User: The target is a bacterial glutaredoxin domain-containing protein.

Target sequence: MEFLLFTYPNCPKCEELKKYLKETNFEGQECSLVLKESKIKIREFLKFIKRDDKGAVIIPTLILQEDGQAVAVLNNREELEDWLRSRA

Starting nanobody, numbered sequentially: QVKLQESGGGLVQPGGSLRLSCASSVPLSDLIEMGWYRQAPGKQRELVAGIIFPKFPIYADSVKGRFTISRDDAKNTVFLQMNSLTTEDTAVYYCNADSLSRRDEGDYWGQGTQVTVSS

Co-folded model of the target and the binder:
């Protein structure tokens, strides 16, 4: 299982999710959206990215991948916890 | 290669509104993203809002719900509508763009426009 975690600075929910991911066996990387490379990378997932009621991208966005395929798009610790329980 | 021109800053009372504009010298379709950063005295420059092409706005938590980023492709311009302003919003606001050009050459900045929120 590999992850991509899209974040930006000064984001408490991003920090919470990062801490929880370290408790998993998942490998992956943080993609900070102040970096050009991350802005390019997130464009690969735009059709999957969740948006709030005003159309804004919900940050953080966690993409979980198996064998190069996205299997989950999650936005907070609770959703990740629920997803892990459903797979147990 | 990309020239950015900000306008719309000024002095406003708490609770007031301002609208910032950033005109690009190139079509917005040539860009990966345009956005706004701000720098208050003694602080580091921080992200305020961005719009990833084609239509994906992103907001810092501190401005979410109060600020709205939008675009006008015909004018090559991005706007930041700033409502419910507080003294914490006082800063120089900079427009930024990342282009589709080479990775190393990508980011461009405007000159900055001062926003001052004071009673």
């Amino acid at each position: 299982m590999e992850f991509l975690l899209f974040t930006y600075p000064n984001c408490p929910k991003c920090e919470e999710l990062k801490k929880y991911l370290k408790e998993t066996n998942f490998e992956g990387q943080e993609c900070s959206l102040v970096l050009k490379e991350s802005k390019i990378k997130i464009r690969e997932f735009l059709k999957f990215i969740k948006r709030d009621d005003k159309g804004a991208v919900i940050i953080p966005t966690l993409i979980l991948q198996e064998d190069g395929q996205a299997v989950a798009v999650l936005n907070n610790r609770e959703e990740l916890e629920d997803w892990l329980r459903s797979r147990a | 290669q990309v020239k950015l021109q900000e306008s719309g800053g000024g002095l406003v009372q708490p609770g007031g509104s301002l609208r910032l504009s950033c005109a690009s010298s190139v079509p917005l379709s040539d860009l990966i993203e345009m956005g706004w950063y701000r720098q208050a005295p003694g602080k580091q420059r921080e992200l305020v809002a961005g719009i990833i092409f084609p239509k994906f706005p992103i907001y810092a938590d501190s401005v979410k719900g109060r600020f709205t980023i939008s675009r006008d492709d015909a004018k090559n311009t991005v706007f930041l509508q700033m409502n419910s302003l507080t003294t914490e919003d006082t800063a120089v606001y900079y427009c930024n763009a990342d282009s589709l050009s080479r990775r190393d050459e990508g980011d461009y900045w405007g000159q900055g426009t001062q926003v001052t929120v004071s009673s």

All structures and binding outcomes here are computed predictions, not measurements.

Would you expect F53V to help this binder engage the target?

Model: No, it is predicted to hinder engagement. The binder's F53, in CDR2, hydrogen-bonds through its backbone to the target's R43, and with valine no reliable pose emerges. A backbone bond does not itself need an aromatic ring, so the ring may support the loop's shape. F53 stays.

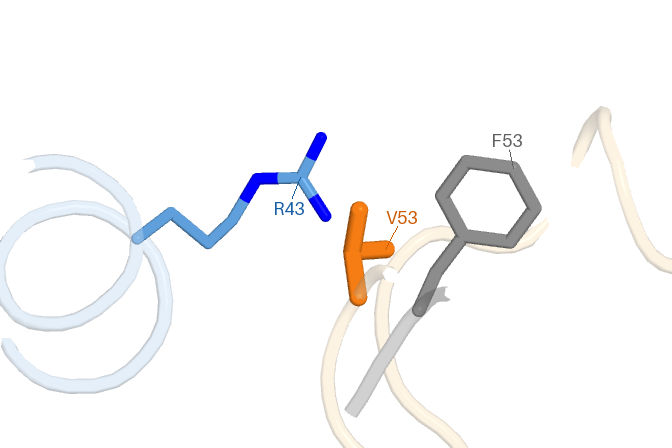
F53V near the target's R43, with the variant laid onto the earlier pose, the old side chain gray, the new one orange and target residues blue. The close-ups each come from a single predicted structure, whose polar contacts are dashed; a bond that most other predictions lack is treated as absent in the text.

User: Might the P54L variant be expected to bind more poorly?

Model: Yes, poorer binding is expected. The binder's P54, also in CDR2, has no consistent target contact, yet leucine leaves the pose uncertain. Proline restricts the backbone, so it may hold its neighbors in position. The baseline keeps it.

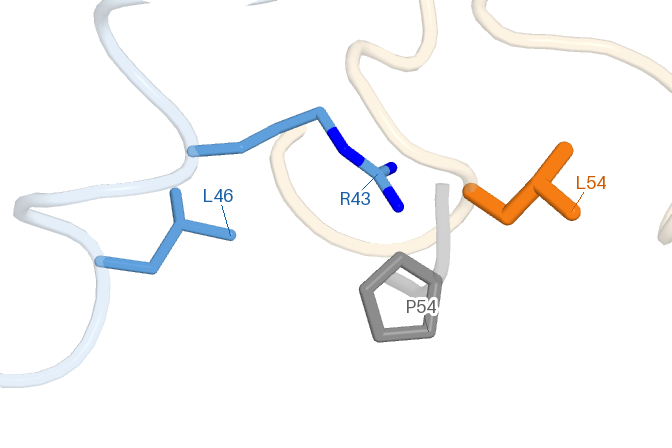
P54L near the target's R43 and L46, with the variant laid onto the earlier pose.

User: If K55E and P57L were the only differences from the baseline, would binding remain the same?

Model: No, predicted binding increases, and this candidate becomes the baseline. In CDR2, E55 retains lysine's backbone hydrogen bond to the target's R51 and adds packing against its L46. The binder's L57 preserves proline's backbone pairing with the target's V57 while also resting against its G55 and A56. Elsewhere, packing on the target's R43 passes from the binder's I52 to F56, and binder I58 leaves target V57. An acid near arginine and added nonpolar surface are both plausible benefits, but their contributions cannot be separated.

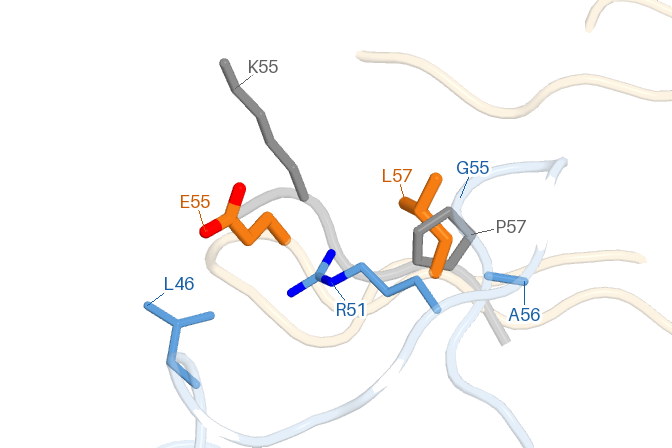
K55E and P57L with the target's L46, R51, G55 and A56.

User: Does combining I32A and L100D do anything to binding?

Model: Yes, it weakens predicted binding, and neither edit is kept. The binder's I32, in CDR1, lies against the target's helical K36, K39 and I40, while its L100, in CDR3, only grazes target R43. The candidate has no dependable pose. Alanine may remove too much nonpolar surface, though the new aspartate could also be responsible.

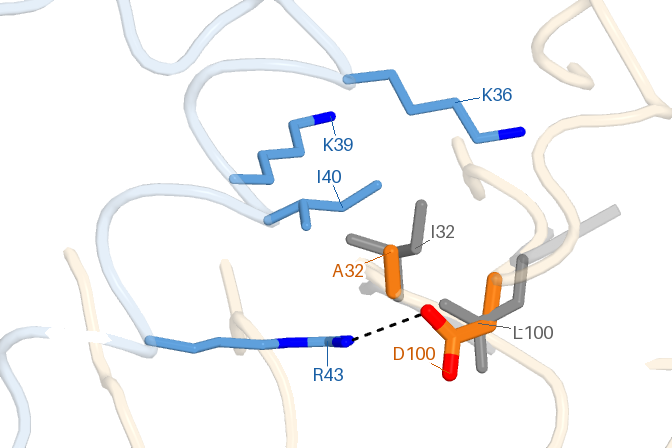
I32A and L100D with the target's K36, K39, I40 and R43.

User: Would you expect L57F with Y59E to help the binder engage?

Model: No, the pair should hinder engagement, according to the prediction. In the baseline, the binder's L57 covers the target's G55 and A56, and its Y59 also touches that alanine. The candidate cannot be placed confidently. Phenylalanine might crowd this target loop, or glutamate might be a poor substitute for a packing ring. Both edits are dropped.

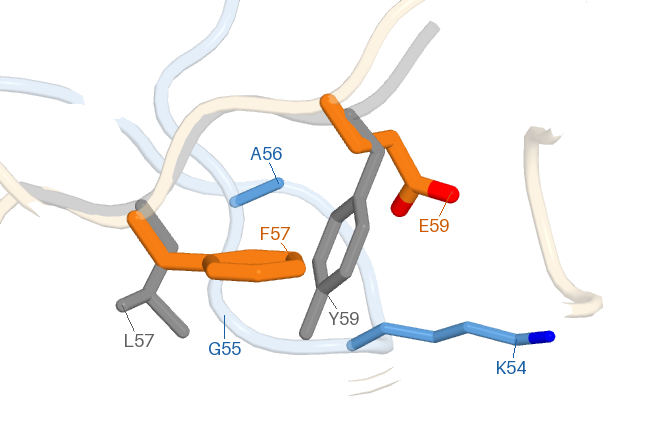
L57F and Y59E with the target's K54, G55 and A56.

User: Might a candidate with I52L and L57D be expected to bind more poorly?

Model: Yes, much poorer binding is expected, with no trustworthy pose. The binder's I52, in CDR2, normally leans on the target's K39, and leucine changes its branching. Aspartate puts a charge where the binder's L57 meets the target's uncharged G55 and A56. That seems unfavorable, but either edit could contribute. The baseline stands.

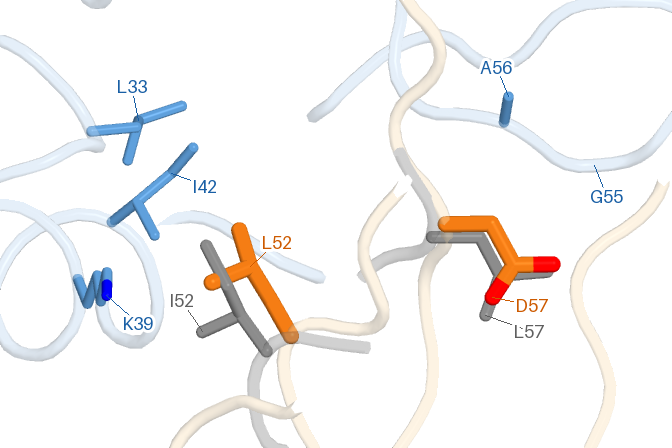
I52L and L57D with the target's L33, K39, I42, G55 and A56.

User: If F56L were the only difference, would binding remain the same?

Model: No, it is predicted to increase, so F56L is carried forward. The binder's F56, in CDR2, contacts the target's I42, R43, L46, I49 and V57. Leucine keeps to I42, L46 and V57, and the binder's I52 regains target R43. Backbone hydrogen bonds from binder E55 to target R51 and binder S101 to target K36 disappear. Since the candidate improves despite these losses, leucine may simply fit this hydrophobic patch better.

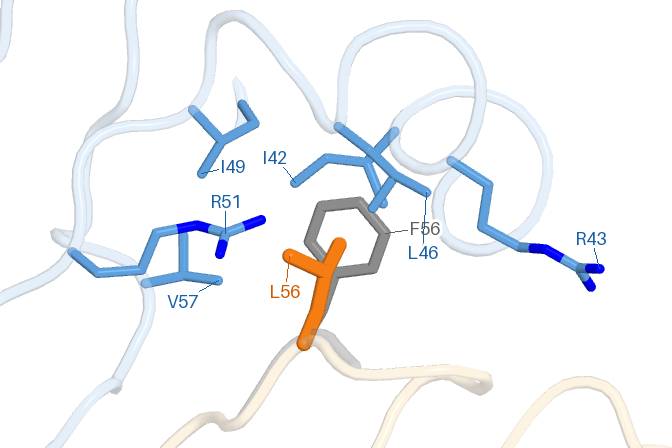
F56L with the target's I42, R43, L46, I49, R51 and V57.

User: Does D104E do anything to binding at all?

Model: Not really, it is computed to be neutral. The binder's D104, in CDR3, just brushes the target's K36, and glutamate finds no lasting contact. Keeping the charge while lengthening a peripheral side chain apparently matters little. The baseline retains D104.

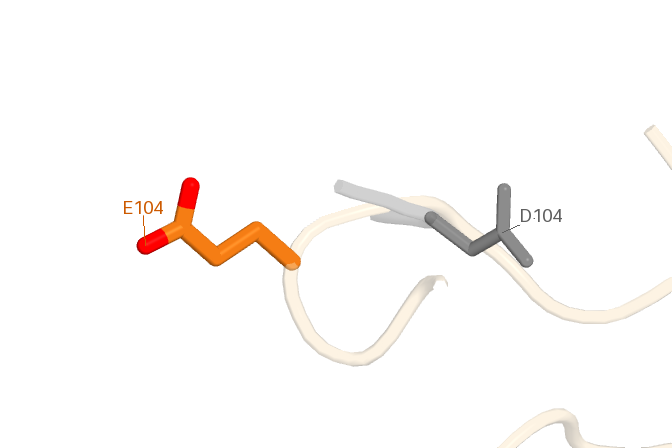
D104E, with the old binder laid onto the new pose and no target residue close enough to draw.

User: Would you expect L56P to help engagement?

Model: No, the modelled effect is to hinder it. Proline still touches the target's L46 and V57 but misses its I42, and the binder's framework K64 loses a salt bridge to target D52. Proline's compact ring probably cannot reach across the patch as leucine does. L56 stays.

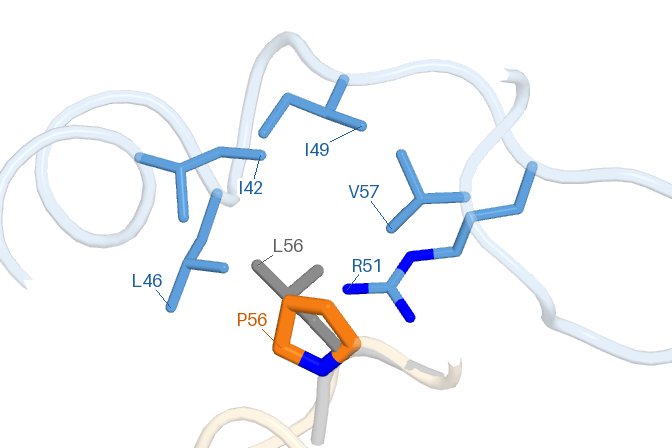
L56P with the target's I42, L46, I49, R51 and V57.

User: Might the D98Y variant be expected to bind more poorly?

Model: Yes, far poorer binding is expected, and the edit is discarded. The binder's D98, in CDR3, sits against the target's K36 and forms a salt bridge with its K39. Tyrosine yields no convincing pose. A bulky neutral ring is presumably a poor replacement for a negative charge beside these lysines.

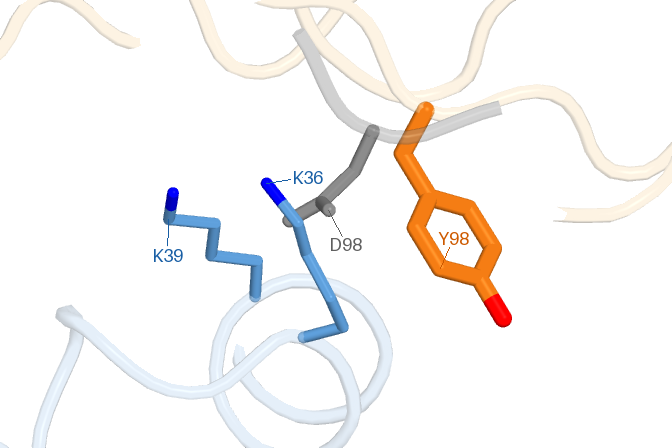
D98Y with the target's K36 and K39.

User: If S99P were the only difference from the baseline, would binding remain the same?

Model: No, computed binding increases, making this the new baseline. Like serine, the CDR3 proline hydrogen-bonds through its backbone to the target's K36. The changes lie around it: binder D98 gains a salt bridge to that lysine, binder I32 shifts its packing from target K36 to R43, and the framework's Y37 hydrogen-bonds to target Y8. Proline may steady CDR3 in a favorable shape.

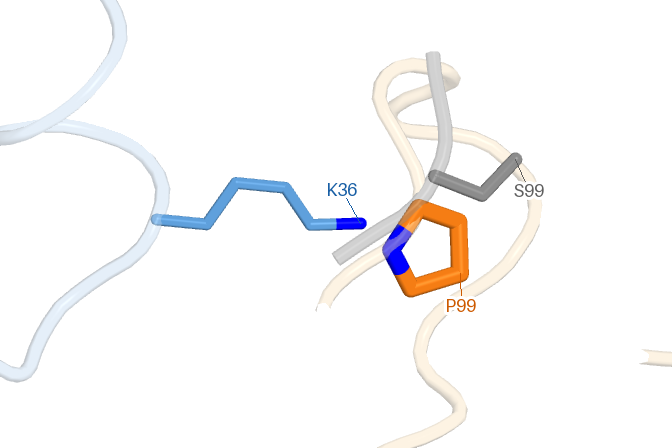
S99P with the target's K36.

User: Does L57T do anything to binding?

Model: Yes, it greatly weakens predicted binding, so L57 remains. Threonine preserves the backbone pairing with the target's V57 but gives up packing on its G55 and A56. Farther away, binder D98 loses its bridge to target K36 and binder R102 loses its packing and bridge with target E37, though binder I32 returns to K36. Leucine's longer nonpolar side chain seems to help seat the whole interface.

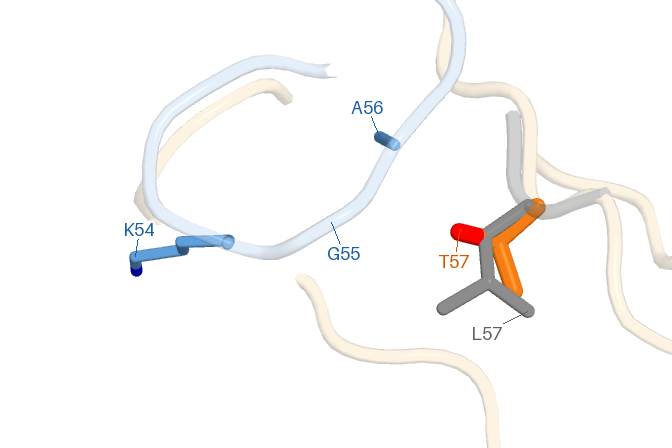
L57T with the target's K54, G55 and A56.

User: Would you expect L56T to help the binder engage?

Model: No, it is predicted to hinder engagement severely. In this baseline, the binder's L56 nestles against the target's I42 and L46, whereas threonine gives no reliable pose. Being short and partly polar, it probably suits the patch even less than proline. The edit is dropped.

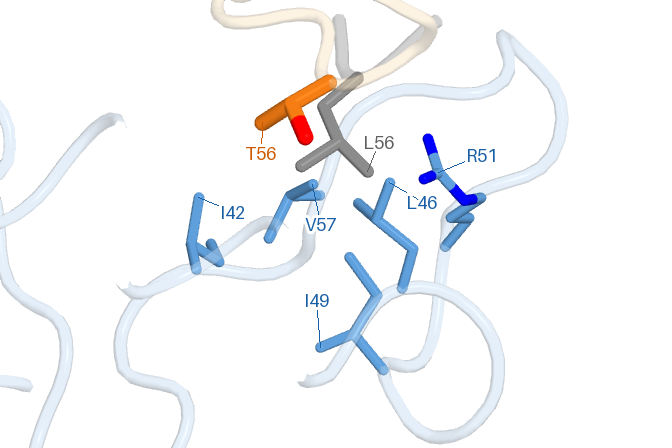
L56T with the target's I42, L46, I49, R51 and V57.

User: Might the D104R variant be expected to bind more poorly?

Model: Yes, poorer binding is expected. The binder's D104 now makes a backbone hydrogen bond to the target's K36, while arginine holds no stable contact. Also lost are binder D98's bridge to K36 and the packing of binder I32 and R102 on target R43 and E37, respectively. Glutamate is tolerated here in the earlier baseline, which suggests trouble with positive charge near the lysine. D104 stays.

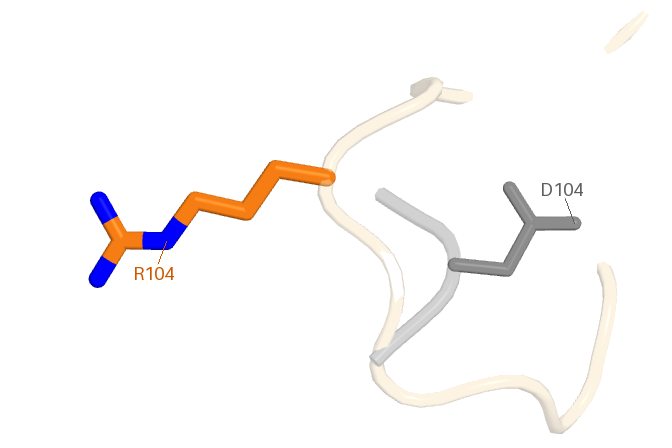
D104R, with the old binder laid onto the new pose and no target residue near enough to show.

User: If I32V were the only difference, would binding remain the same?

Model: No, the prediction shows an increase, and I32V joins the baseline. Valine keeps isoleucine's packing on the target's K39 and I40 but lets go of its R43, while the binder's K64 gains packing on target K54. A slightly smaller hydrophobic side chain may let the binder settle better, although the contacts do not fully explain the gain.

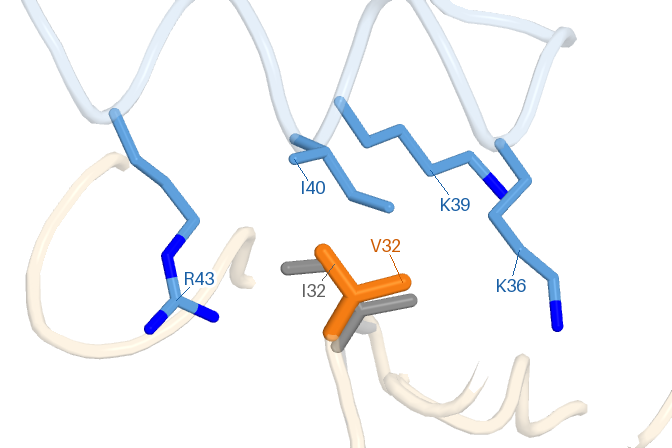
I32V with the target's K36, K39, I40 and R43.

User: Does pairing D30R with L31F do anything to binding?

Model: Not really, the predicted effect is neutral, and neither is kept. In CDR1, the binder's D30 has no persistent contact and its L31 only skims target R43. Neither replacement engages steadily. Binder I52 and L56 gain packing on target R43 and V57, respectively, while binder D104 loses its bond to target K36. The edited positions appear peripheral.

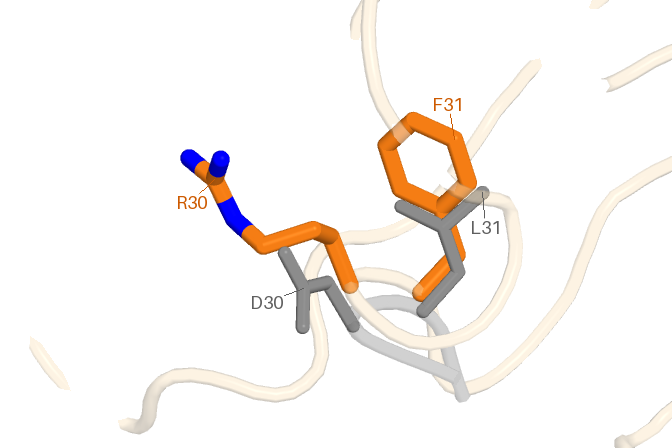
D30R and L31F, with no target residue close enough to draw.

User: Would you expect D98E to help engagement?

Model: No, modelled engagement seems unaffected, so D98 stays. Aspartate packs against the target's K36 and bridges both it and K39, whereas glutamate retains only the K39 bridge. Binder Y37 also loses target Y8, and binder I52 loses target I42. Set beside the tyrosine result, this suggests that an acid reaching K39 matters more than its exact length.

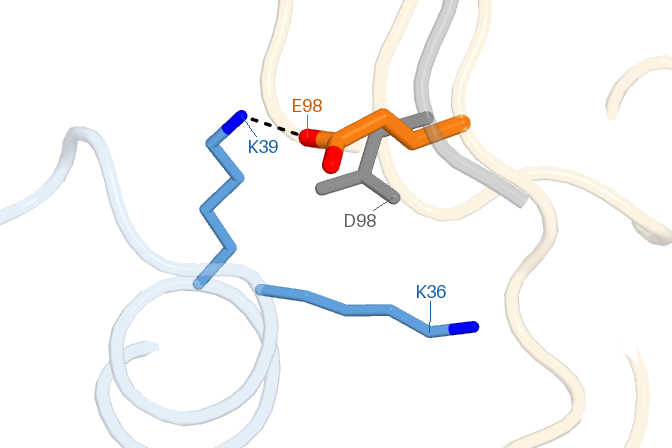
D98E with the target's K36 and K39.

User: Might F53V, made on the current baseline, be expected to bind more poorly?

Model: Yes, much poorer binding is expected, and F53 stays. This time valine keeps the backbone hydrogen bond to the target's R43, and binder I52 gains packing there. However, binder L57 slides from target G55 to A56, binder Y37 loses target Y8, and binder K64 stops packing on target K54. These scattered shifts again suggest that phenylalanine helps position CDR2.

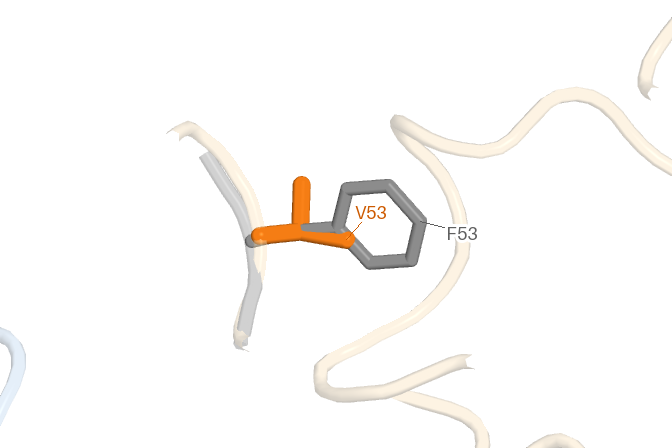
F53V, with no target residue near enough to show.

User: Which design is best overall?

Model: The baseline carrying I32V, K55E, F56L, P57L and S99P. It is predicted to bind far better than the starting nanobody, with moderate confidence in the interface.

Its sequence: QVKLQESGGGLVQPGGSLRLSCASSVPLSDLVEMGWYRQAPGKQRELVAGIIFPELLIYADSVKGRFTISRDDAKNTVFLQMNSLTTEDTAVYYCNADPLSRRDEGDYWGQGTQVTVSS

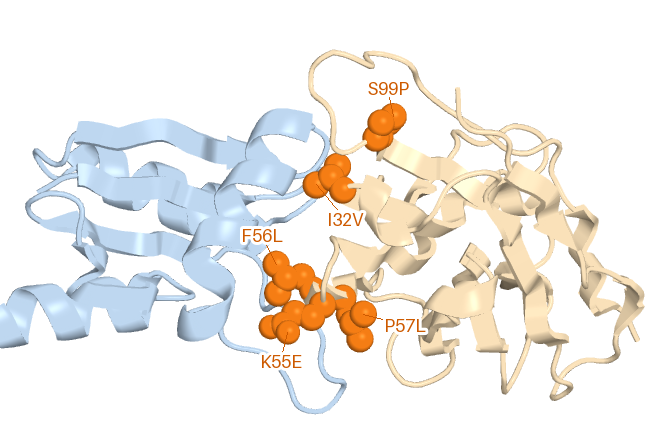
The whole final complex, with the target pale blue, the binder pale orange and side chains that differ from the start as orange spheres.

User: What does this target want from a binder?

Model: The predictions favor a CDR2 that combines hydrophobic fit with backbone pairing. Leucine suits binder position 56, against the target's I42, L46 and I49, and position 57, which lies on target G55 and pairs with V57. The binder's F53 and P54 appear to support that loop, while its E55 forms a salt bridge with target R51 in the final model.

Along the target's helix, they favor an acid at binder position 98 facing K36 and K39, proline at 99, and a modest hydrophobic residue, valine, at 32 against K39 and I40. The binder's E33 and R102 add salt bridges to target K39 and E37, respectively. In the framework, Y37 and L47 meet target Y8, and K64 bridges to target D52, though no edit tests these directly.

The predictions disfavor threonine at binder position 56 or 57, proline at 56, valine at 53, leucine at 54, tyrosine at 98 and arginine at 104. Positions 30 and 31 seem more forgiving.